User: The target is DNA-3-methyladenine glycosylase III from Metallosphaera: MNELVKLFEGNKEVIRHTGWVITDPKSYEWWDGFDSADKIVISAFLVQLTKWESVKRVIGTLEEHGLAKVDSIAELDLPTLESYFRPINFYRTKARRVLNFAKFVKEMGGLNKVLLLERRPLLLTQEGVGEETADSILLFAGHQPVFPNTEYSRRVLGRVTGQEMKKRDLPNFVYHNVQQDLYLYKILHAGLGAVGKAFCLLTKPKCDRCFLKQVCEYNYR
The starting minibinder has 87 residues: MSKSKKSKSEKIRRILKELLEPELDDDFEDLLEESEDFDEDEIYFRFGNFFEKQAEKNGIDPDENEDVVFELFKEFFKEFIERLKKR

Computed backbone of the complex, before any changes:
């Protein structure tokens, strides 16, 4: 695992072009330079089945109107929030889910009271918050050392290690092979995601361009 | 989910599932072939365009049925990805 972390640290620019910023473990900026937990949380609902660039534009528009804050969103009526979300896929469903989540957060006393590992079961009761979304916002917005179970991470890590990496295998692998550390979890998640997006493609991986090839068991050329 | 919403979901599901049959839709097979060289985000975008066009062609308004269509879209995209893995 140390070799992977060093390779990710040595390839920050490649990783940045996929939307991940390697930086201070207590920074929000890992998430494409975002400066708040609020933006991470809102974008996590919006990005589902939607291009990230469209999500960033919506976040930018919300910011311009002082609405890139969960507390501010909680005060909106649904049609108003829908109008801001209109550029993205499934904007009515996402607006309802974000509004309801914002009201839930307000009832709980703020994001800092909700984005805690012990609150994970409660997060999972919220519409639009599956395990991947919950763990992603806990890690990057809540600074909680939990490793999101994503297809990118499973595919890349499985190919690199030569191990079968089904959904149930990744948590066990991380438990046995990675110290539970905020920085290690963030950089591994970001790095594996970046490699999966840019090089380690589903059917025709670009192994000749992949900066992990020197440590990778897969060796597809 | 109410009984009416489940029945509507099953009807829409049945109509849209036929779009995943290559022998019934040459455009679907073309999409599979084109998708082999792209990352999941690009595949998703292309599949989304195909799915939306086929839904409209079959009289399914995605806006009027958004919750049902959103969940079916997620399911069918996963199935599309699985078919790509097997090629």
């Amino acid at each position: 695992m140390n070799e992977l972390v060093k390779l990710f640290e040595g390839n920050k620019e490649v990783i940045r072009h996929t939307g991940w910023v390697i930086t201070d473990p207590k920074s929000y900026e890992w998430w494409d330079g975002f400066d708040s937990a609020d933006k991470i949380v809102i974008s996590a609902f919006l990005v589902q089945l939607t291009k990230w660039e469209s999500v960033k534009r919506v976040i930018g528009t919300l910011e311009e109107h002082g609405l890139a804050k969960v507390d501010s969103i909680a005060e909106l009526d649904l049609p108003t929030l829908e109008s801001y979300f209109r550029p993205i896929n499934f904007y009515r469903t996402k607006a309802r889910r974000v509004l309801n989540f914002a009201k839930f957060v307000k009832e709980m006393g703020g994001l800092n009271k909700v984005l805690l590992l012990e609150r994970r079961p409660l997060l999972l009761t919220q519409e639009g918050v599956g395990e991947e979304t919950a763990d992603s916002i806990l890690l990057f917005a809540g600074h909680q050392p939990v490793f999101p179970n994503t297809e990118y991470s499973r595919r890349v890590l499985g190919r690199v290690t030569g191990q079968e990496m089904k959904k149930r295998d990744l948590p066990n692998f991380v438990y046995h092979n990675v110290q539970q550390d905020l920085y290690l979890y963030k950089i591994l998640h970001a790095g594996l995601g970046a490699v999966g997006k840019a090089f380690c493609l589903l059917t025709k991986p670009k192994c000749d361009r992949c900066f992990l090839k020197q440590v990778c068991e897969y060796n597809y050329r | 989910m109410s009984k009416s919403k489940k029945s509507k979901s099953e009807k829409i599901r049945r109509i849209l599932k036929e779009l995943l049959e290559p022998e019934l839709d040459d455009d679907f097979e073309d999409l599979l072939e084109e998708s082999e060289d792209f990352d999941e985000d690009e595949i998703y975008f292309r599949f989304g365009n195909f799915f939306e066009k086929q839904a409209e062609k079959n009289g399914i308004d995605p806006d009027e049925n958004e919750d049902v269509v959103f969940e079916l879209f997620k399911e069918f995209f996963k199935e599309f990805i699985e078919r790509l893995k097997k090629r």
Where does it sit?

Model: The binder's helix 4 lies against target Q48, L49 and the F90–R97 stretch, reaching L202 at its far end. Acidic residues on helices 2 and 3 meet target K51, R155, K197 and K204. All structures and outcomes here are predictions, so experiments might disagree.

User: How does binding shift with binder substitutions F70A+E71S+L84S?

Model: Predicted binding shifts sharply downward. Binder F70 nestles among target Q48, L49, F90, T93 and R97, E71 pairs with R97, and L84 touches L202. The smaller replacements probably forfeit these contacts, though the variant cannot be placed reliably.

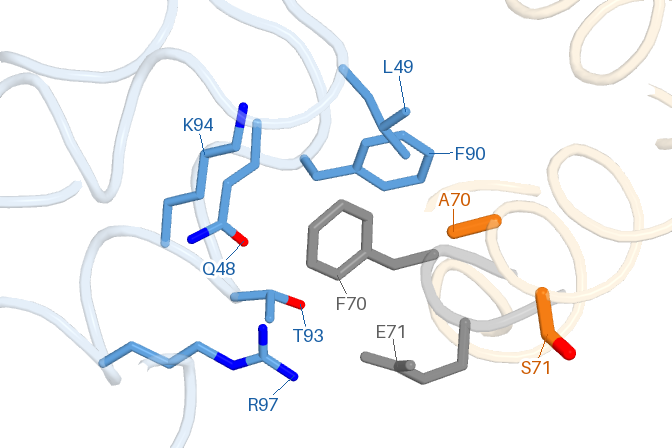
F70A+E71S overlaid on the earlier pose near target L49, F90 and R97, with old side chains gray, new ones orange and target residues blue. Each close-up shows one of several predicted models, with close polar atoms joined by dashes; the text follows the consensus of the predictions, so the two can differ.

User: Does E66Q+V69G bind better or worse than the running best?

Model: Worse, by prediction. Binder E66 hydrogen-bonds to the backbone of target R92 and T93, while V69 grazes F90. The new arrangement is uncertain; glycine may loosen helix 4, but neither substitution is tested alone.

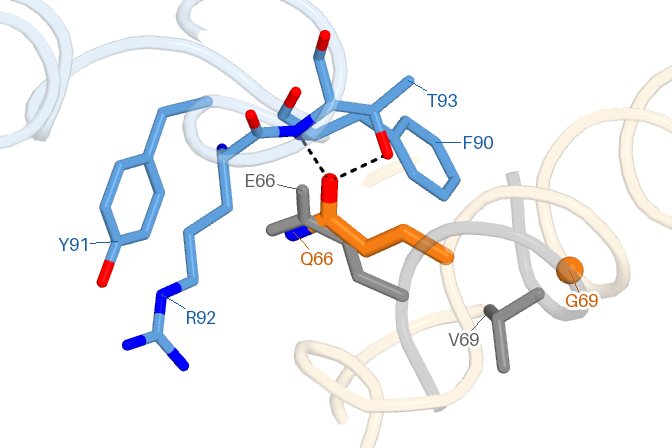
E66Q+V69G beside target F90, R92 and T93.

User: Is E36N+D67E+F70L favourable?

Model: No, it is predicted to be strongly unfavourable. Binder E36 and D67 form salt bridges with target K204 and R96. Neutralising one, lengthening the other and removing the F70 ring could each contribute, but no dependable pose emerges.

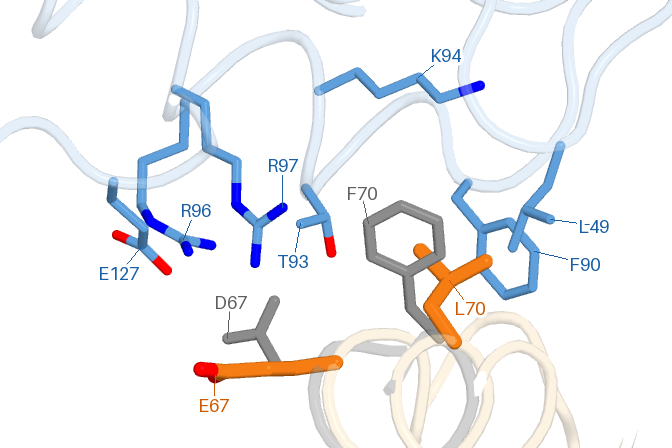
D67E+F70L overlaid on the earlier pose near target F90, T93 and R96.

User: Would you expect F45Q+F70S to destabilise the complex?

Model: Yes, severe destabilisation is expected. Binder F45 rests against target K51, and F70 fills the patch around L49 and F90. Making both polar plausibly costs packing, although the new contacts are unresolved.

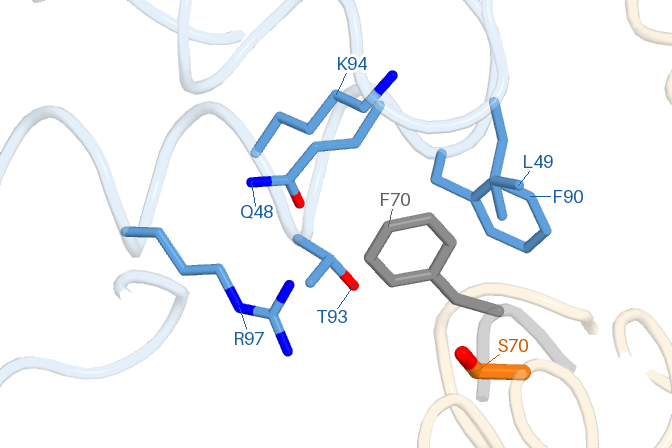
F70S among target Q48, L49 and F90.

User: Does D39K+E66V compromise recognition?

Model: Yes, predicted recognition suffers badly. The variant's placement is unclear, but lysine at binder position 39 may repel target K197, and valine cannot make the side-chain hydrogen bonds of E66.

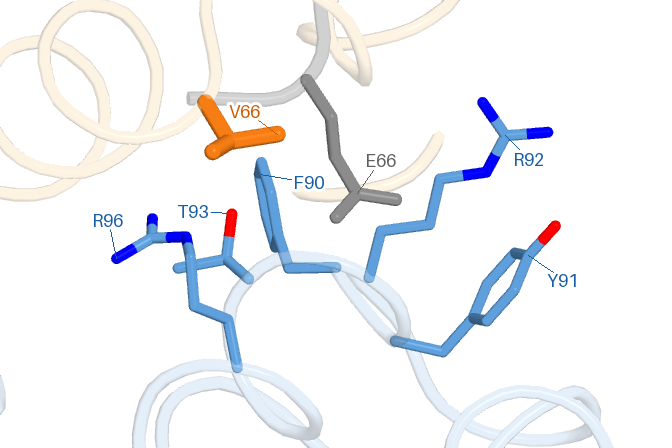
E66V near target F90, R92 and T93.

User: How does E40I+F45D look for binding?

Model: Unremarkable, with predicted binding about unchanged. Binder I40 still touches target Y152 but loses the salt bridge to R155. D45 keeps contact with target K51, while binder E42 loses its bridge there. Those bridges and the F45 ring seem dispensable in this combination.

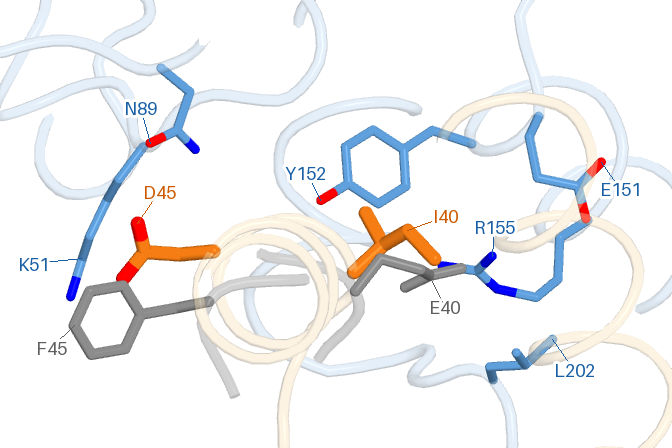
E40I+F45D with target K51, Y152 and R155.

User: Which way does F45Q+D67N+F70I shift binding?

Model: Far downward, as modelled. The binder loses the charge that pairs with target R96 and the rings that meet K51 and the L49 patch. Without a trustworthy pose, the cause stays open, though F70 substitution recurs in poor trials.

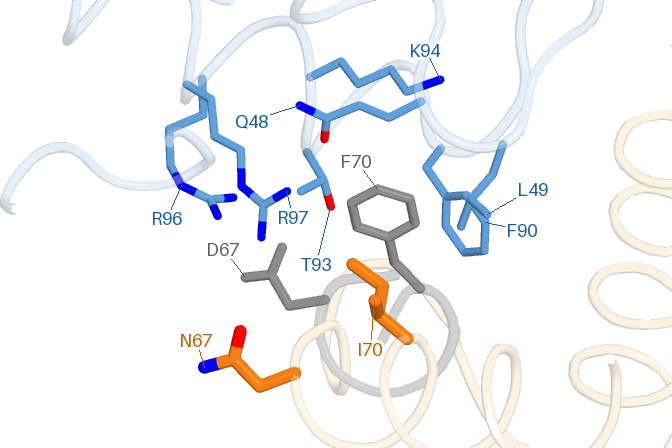
D67N+F70I near target L49, T93 and R96.

User: Tell me whether E36W+F45E+E66A binds better or worse.

Model: Worse, according to the prediction. Binder W36 cannot form a salt bridge with target K204, and A66 has no polar tip for R92 and T93. Either loss might matter; the resulting geometry is uncertain.

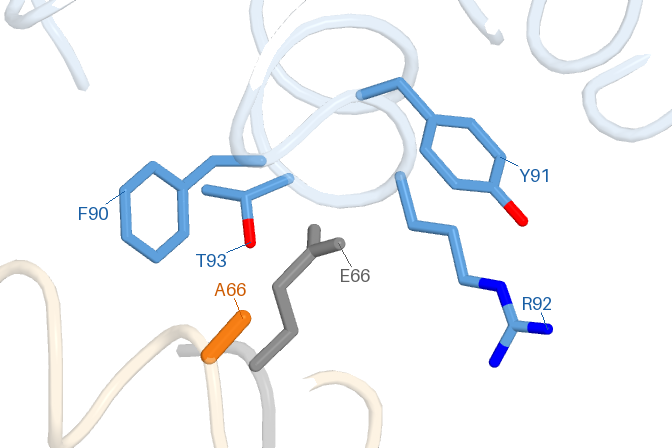
E66A overlaid on the earlier pose beside target F90–T93.

User: Could you say whether E40K+D63H+K74Q is favourable?

Model: It is predicted to be neutral. Binder position 40 switches its salt bridge from target R155 to E151 and stays against Y152, suggesting either charge can find a partner. H63 only brushes target R92, Q74 removes a positive charge near R97, and binder D37 loses its bridge to K204.

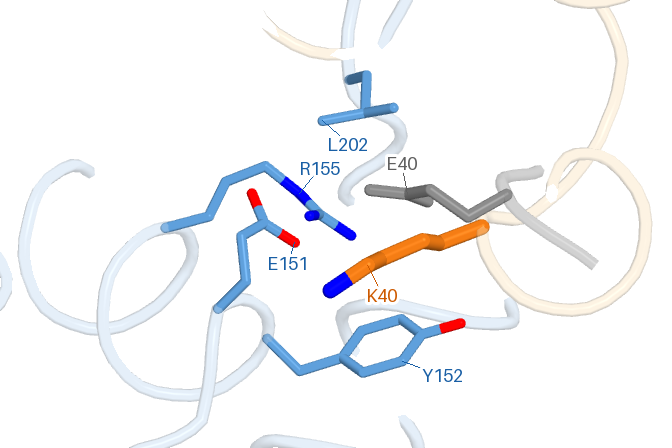
E40K beside target E151, Y152 and R155.

User: Would D41W+F70Y+F73M destabilise the complex?

Model: Yes, predicted stability falls steeply. Binder position 41 loses the charge that meets target K197, while both phenylalanines against L49 and F90 change. The variant has no convincing placement, so tyrosine's extra hydroxyl is just one suspect.

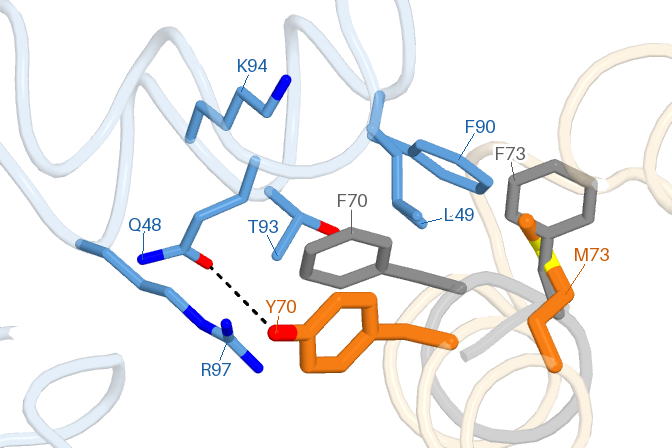
F70Y+F73M near target L49 and F90.

User: Does E66Y+F70A+E71I compromise recognition?

Model: Yes, modelled recognition is compromised, and the starting design remains the running best. The binder probably sacrifices hydrogen bonds at target T93, packing around L49 and the bridge to R97, though its new position is undetermined.

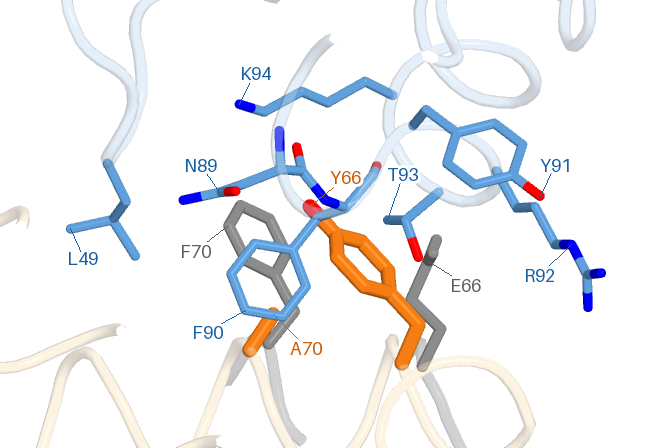
E66Y+F70A overlaid on the earlier pose near target L49, F90 and T93.

User: How does E40D+Y44S+E66I look?

Model: Promising: predicted binding improves, making this the running best. The binder shifts, with I66 packing against target Q48, F90 and T93 in place of glutamate's hydrogen bonding. D40 keeps the R155 bridge and adds a backbone hydrogen bond to target Y152, while S44 nearly leaves L49. Binder D41 and N49 gain hydrogen bonds to target Y152 and N89, but F70 loses contact with F90 and T93. No single substitution can take the credit.

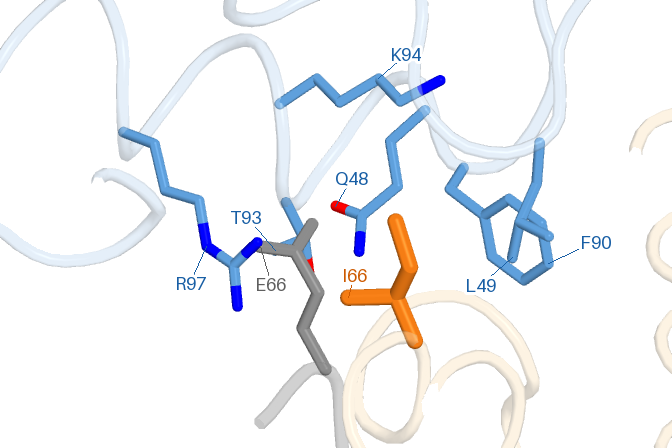
E66I near target Q48, F90 and T93, with the old binder overlaid on the new pose.

User: How does binding shift, if at all, with D40V+D61L+D67G?

Model: Computed binding drops a long way. In the running best, these three binder aspartates pair with target R155, R92 and R97 respectively. Removing them together likely spoils the match to this basic surface, although the variant's pose is unreliable.

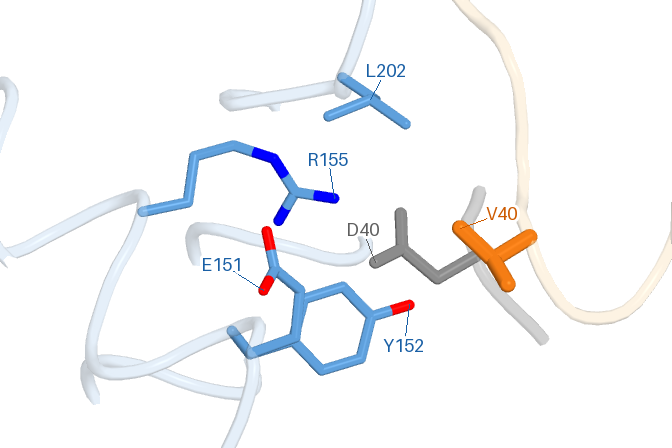
D40V overlaid on the earlier pose beside target Y152 and R155.

User: Is D40A+D63E+F70L better or worse than the running best?

Model: Predicted binding is worse. Binder E63 preserves aspartate's hydrogen bonds to target Y91–T93, but A40 loses the R155 bridge and Y152 hydrogen bond, and L70 keeps L49 without Q48. Binder D39 and D41 also lose their bridges to target K197. The cost therefore seems to lie outside position 63.

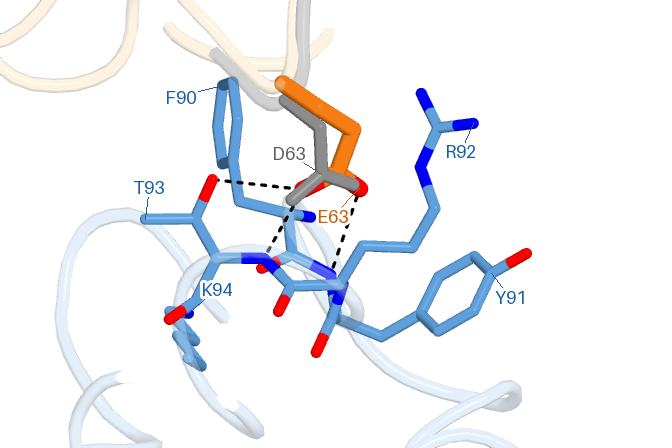
D63E beside target Y91, R92 and T93.

User: Is I66Q+F73Q a favourable change?

Model: Yes, it is predicted to be favourable and is carried forward. The pose moves again, and binder Q66 hydrogen-bonds to the backbone of target Y91, R92 and T93, plausibly capping the start of that helix. Q73 lies against target L49 and F90, where F73 had lost steady contact, while the hydrogen bonds from binder D41 and N49 disappear. Q66 fares poorly alongside V69G in the earlier trial, so context appears to matter.

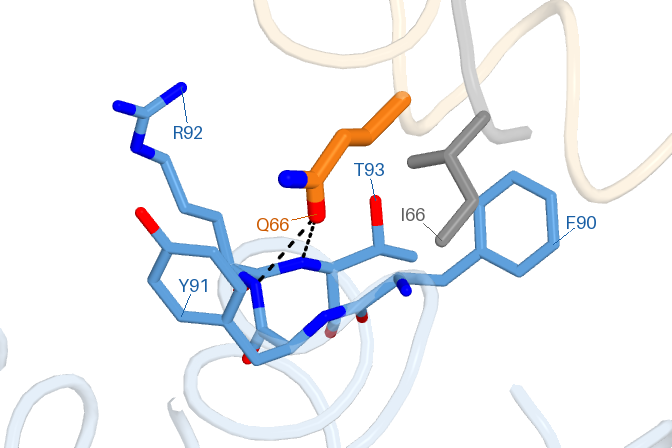
I66Q beside target F90–T93, with the old binder overlaid on the new pose.

User: Would you expect S44Q+F45W+I81L to destabilise the complex?

Model: No, stabilisation is expected, and this becomes the running best. Binder Q44 restores packing against target L49, and the broad W45 ring covers T50 as well as K51. L81 only skims target L202, so the gain more plausibly comes from helix 3.

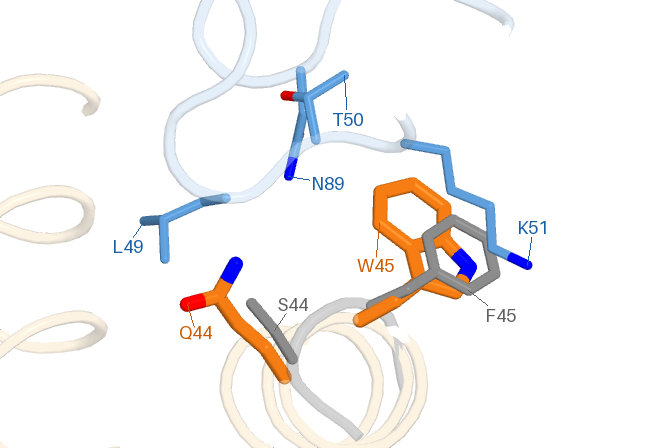
S44Q+F45W against target L49, T50 and K51.

User: Does D39N+Q44M+Q66A compromise recognition?

Model: Yes, predicted recognition weakens. Binder A66 loses the hydrogen bonds to target Y91–T93, and N39 trades a salt bridge with K197 for a hydrogen bond to its backbone. M44 reaches target T50 as W45 leaves it, and binder D41 and E42 lose their salt bridges. Several losses may add up.

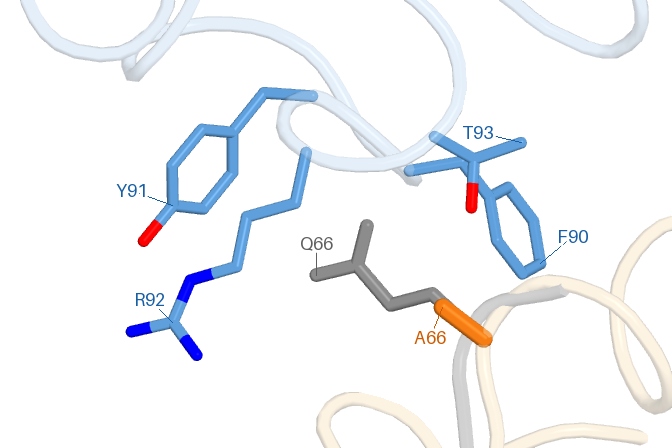
Q66A beside target F90–T93.

User: How does D26K+F70M+K74Q look?

Model: Unremarkable: computed binding is about equal, so the running best stands. Binder M70 contacts target Q48, F90, T93 and K94, suggesting that a long, flexible nonpolar chain can replace the ring here. Q74 keeps L49 and removes a like charge near target R97, but binder E71 loses its bridge there. Position 26 makes no lasting contact either way.

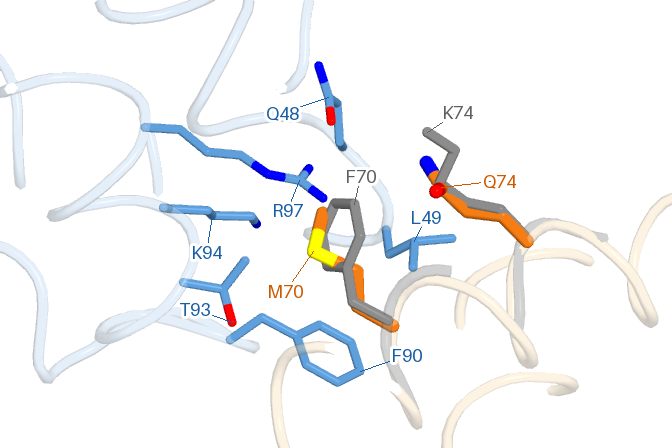
F70M+K74Q near target Q48, L49, F90 and R97.

User: Which design is best overall?

Model: The one carrying E40D+Y44Q+F45W+E66Q+F73Q+I81L, which has a confidently modelled interface and far better predicted binding than the start: MSKSKKSKSEKIRRILKELLEPELDDDFEDLLEESEDFDDDEIQWRFGNFFEKQAEKNGIDPDENQDVVFELQKEFFKEFLERLKKR

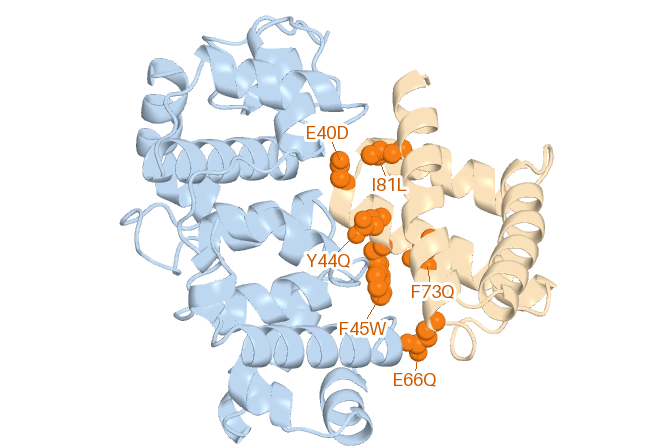
The final complex, with the target pale blue, the binder pale orange and substituted side chains as orange spheres.

User: What does this target want from a binder?

Model: The predictions favour a large nonpolar side chain at binder position 70, facing target Q48, L49 and F90: phenylalanine, or methionine in the one setting tried. At 66 they favour glutamine bonding to the Y91–T93 backbone, with isoleucine workable in a shifted pose. Binder Q44, W45 and Q73 cover target L49–K51 and F90, while L84 and K85 meet L202. Around these, acidic residues at 36–42, 63, 67 and 71 match the target's lysines and arginines, though some individual bridges appear expendable.

The predictions argue against alanine, serine, leucine, isoleucine or tyrosine at 70, alanine, valine or tyrosine at 66, glycine within helix 4, and removing several bridging aspartates together. Every trial combines substitutions, so each single-position preference remains an inference.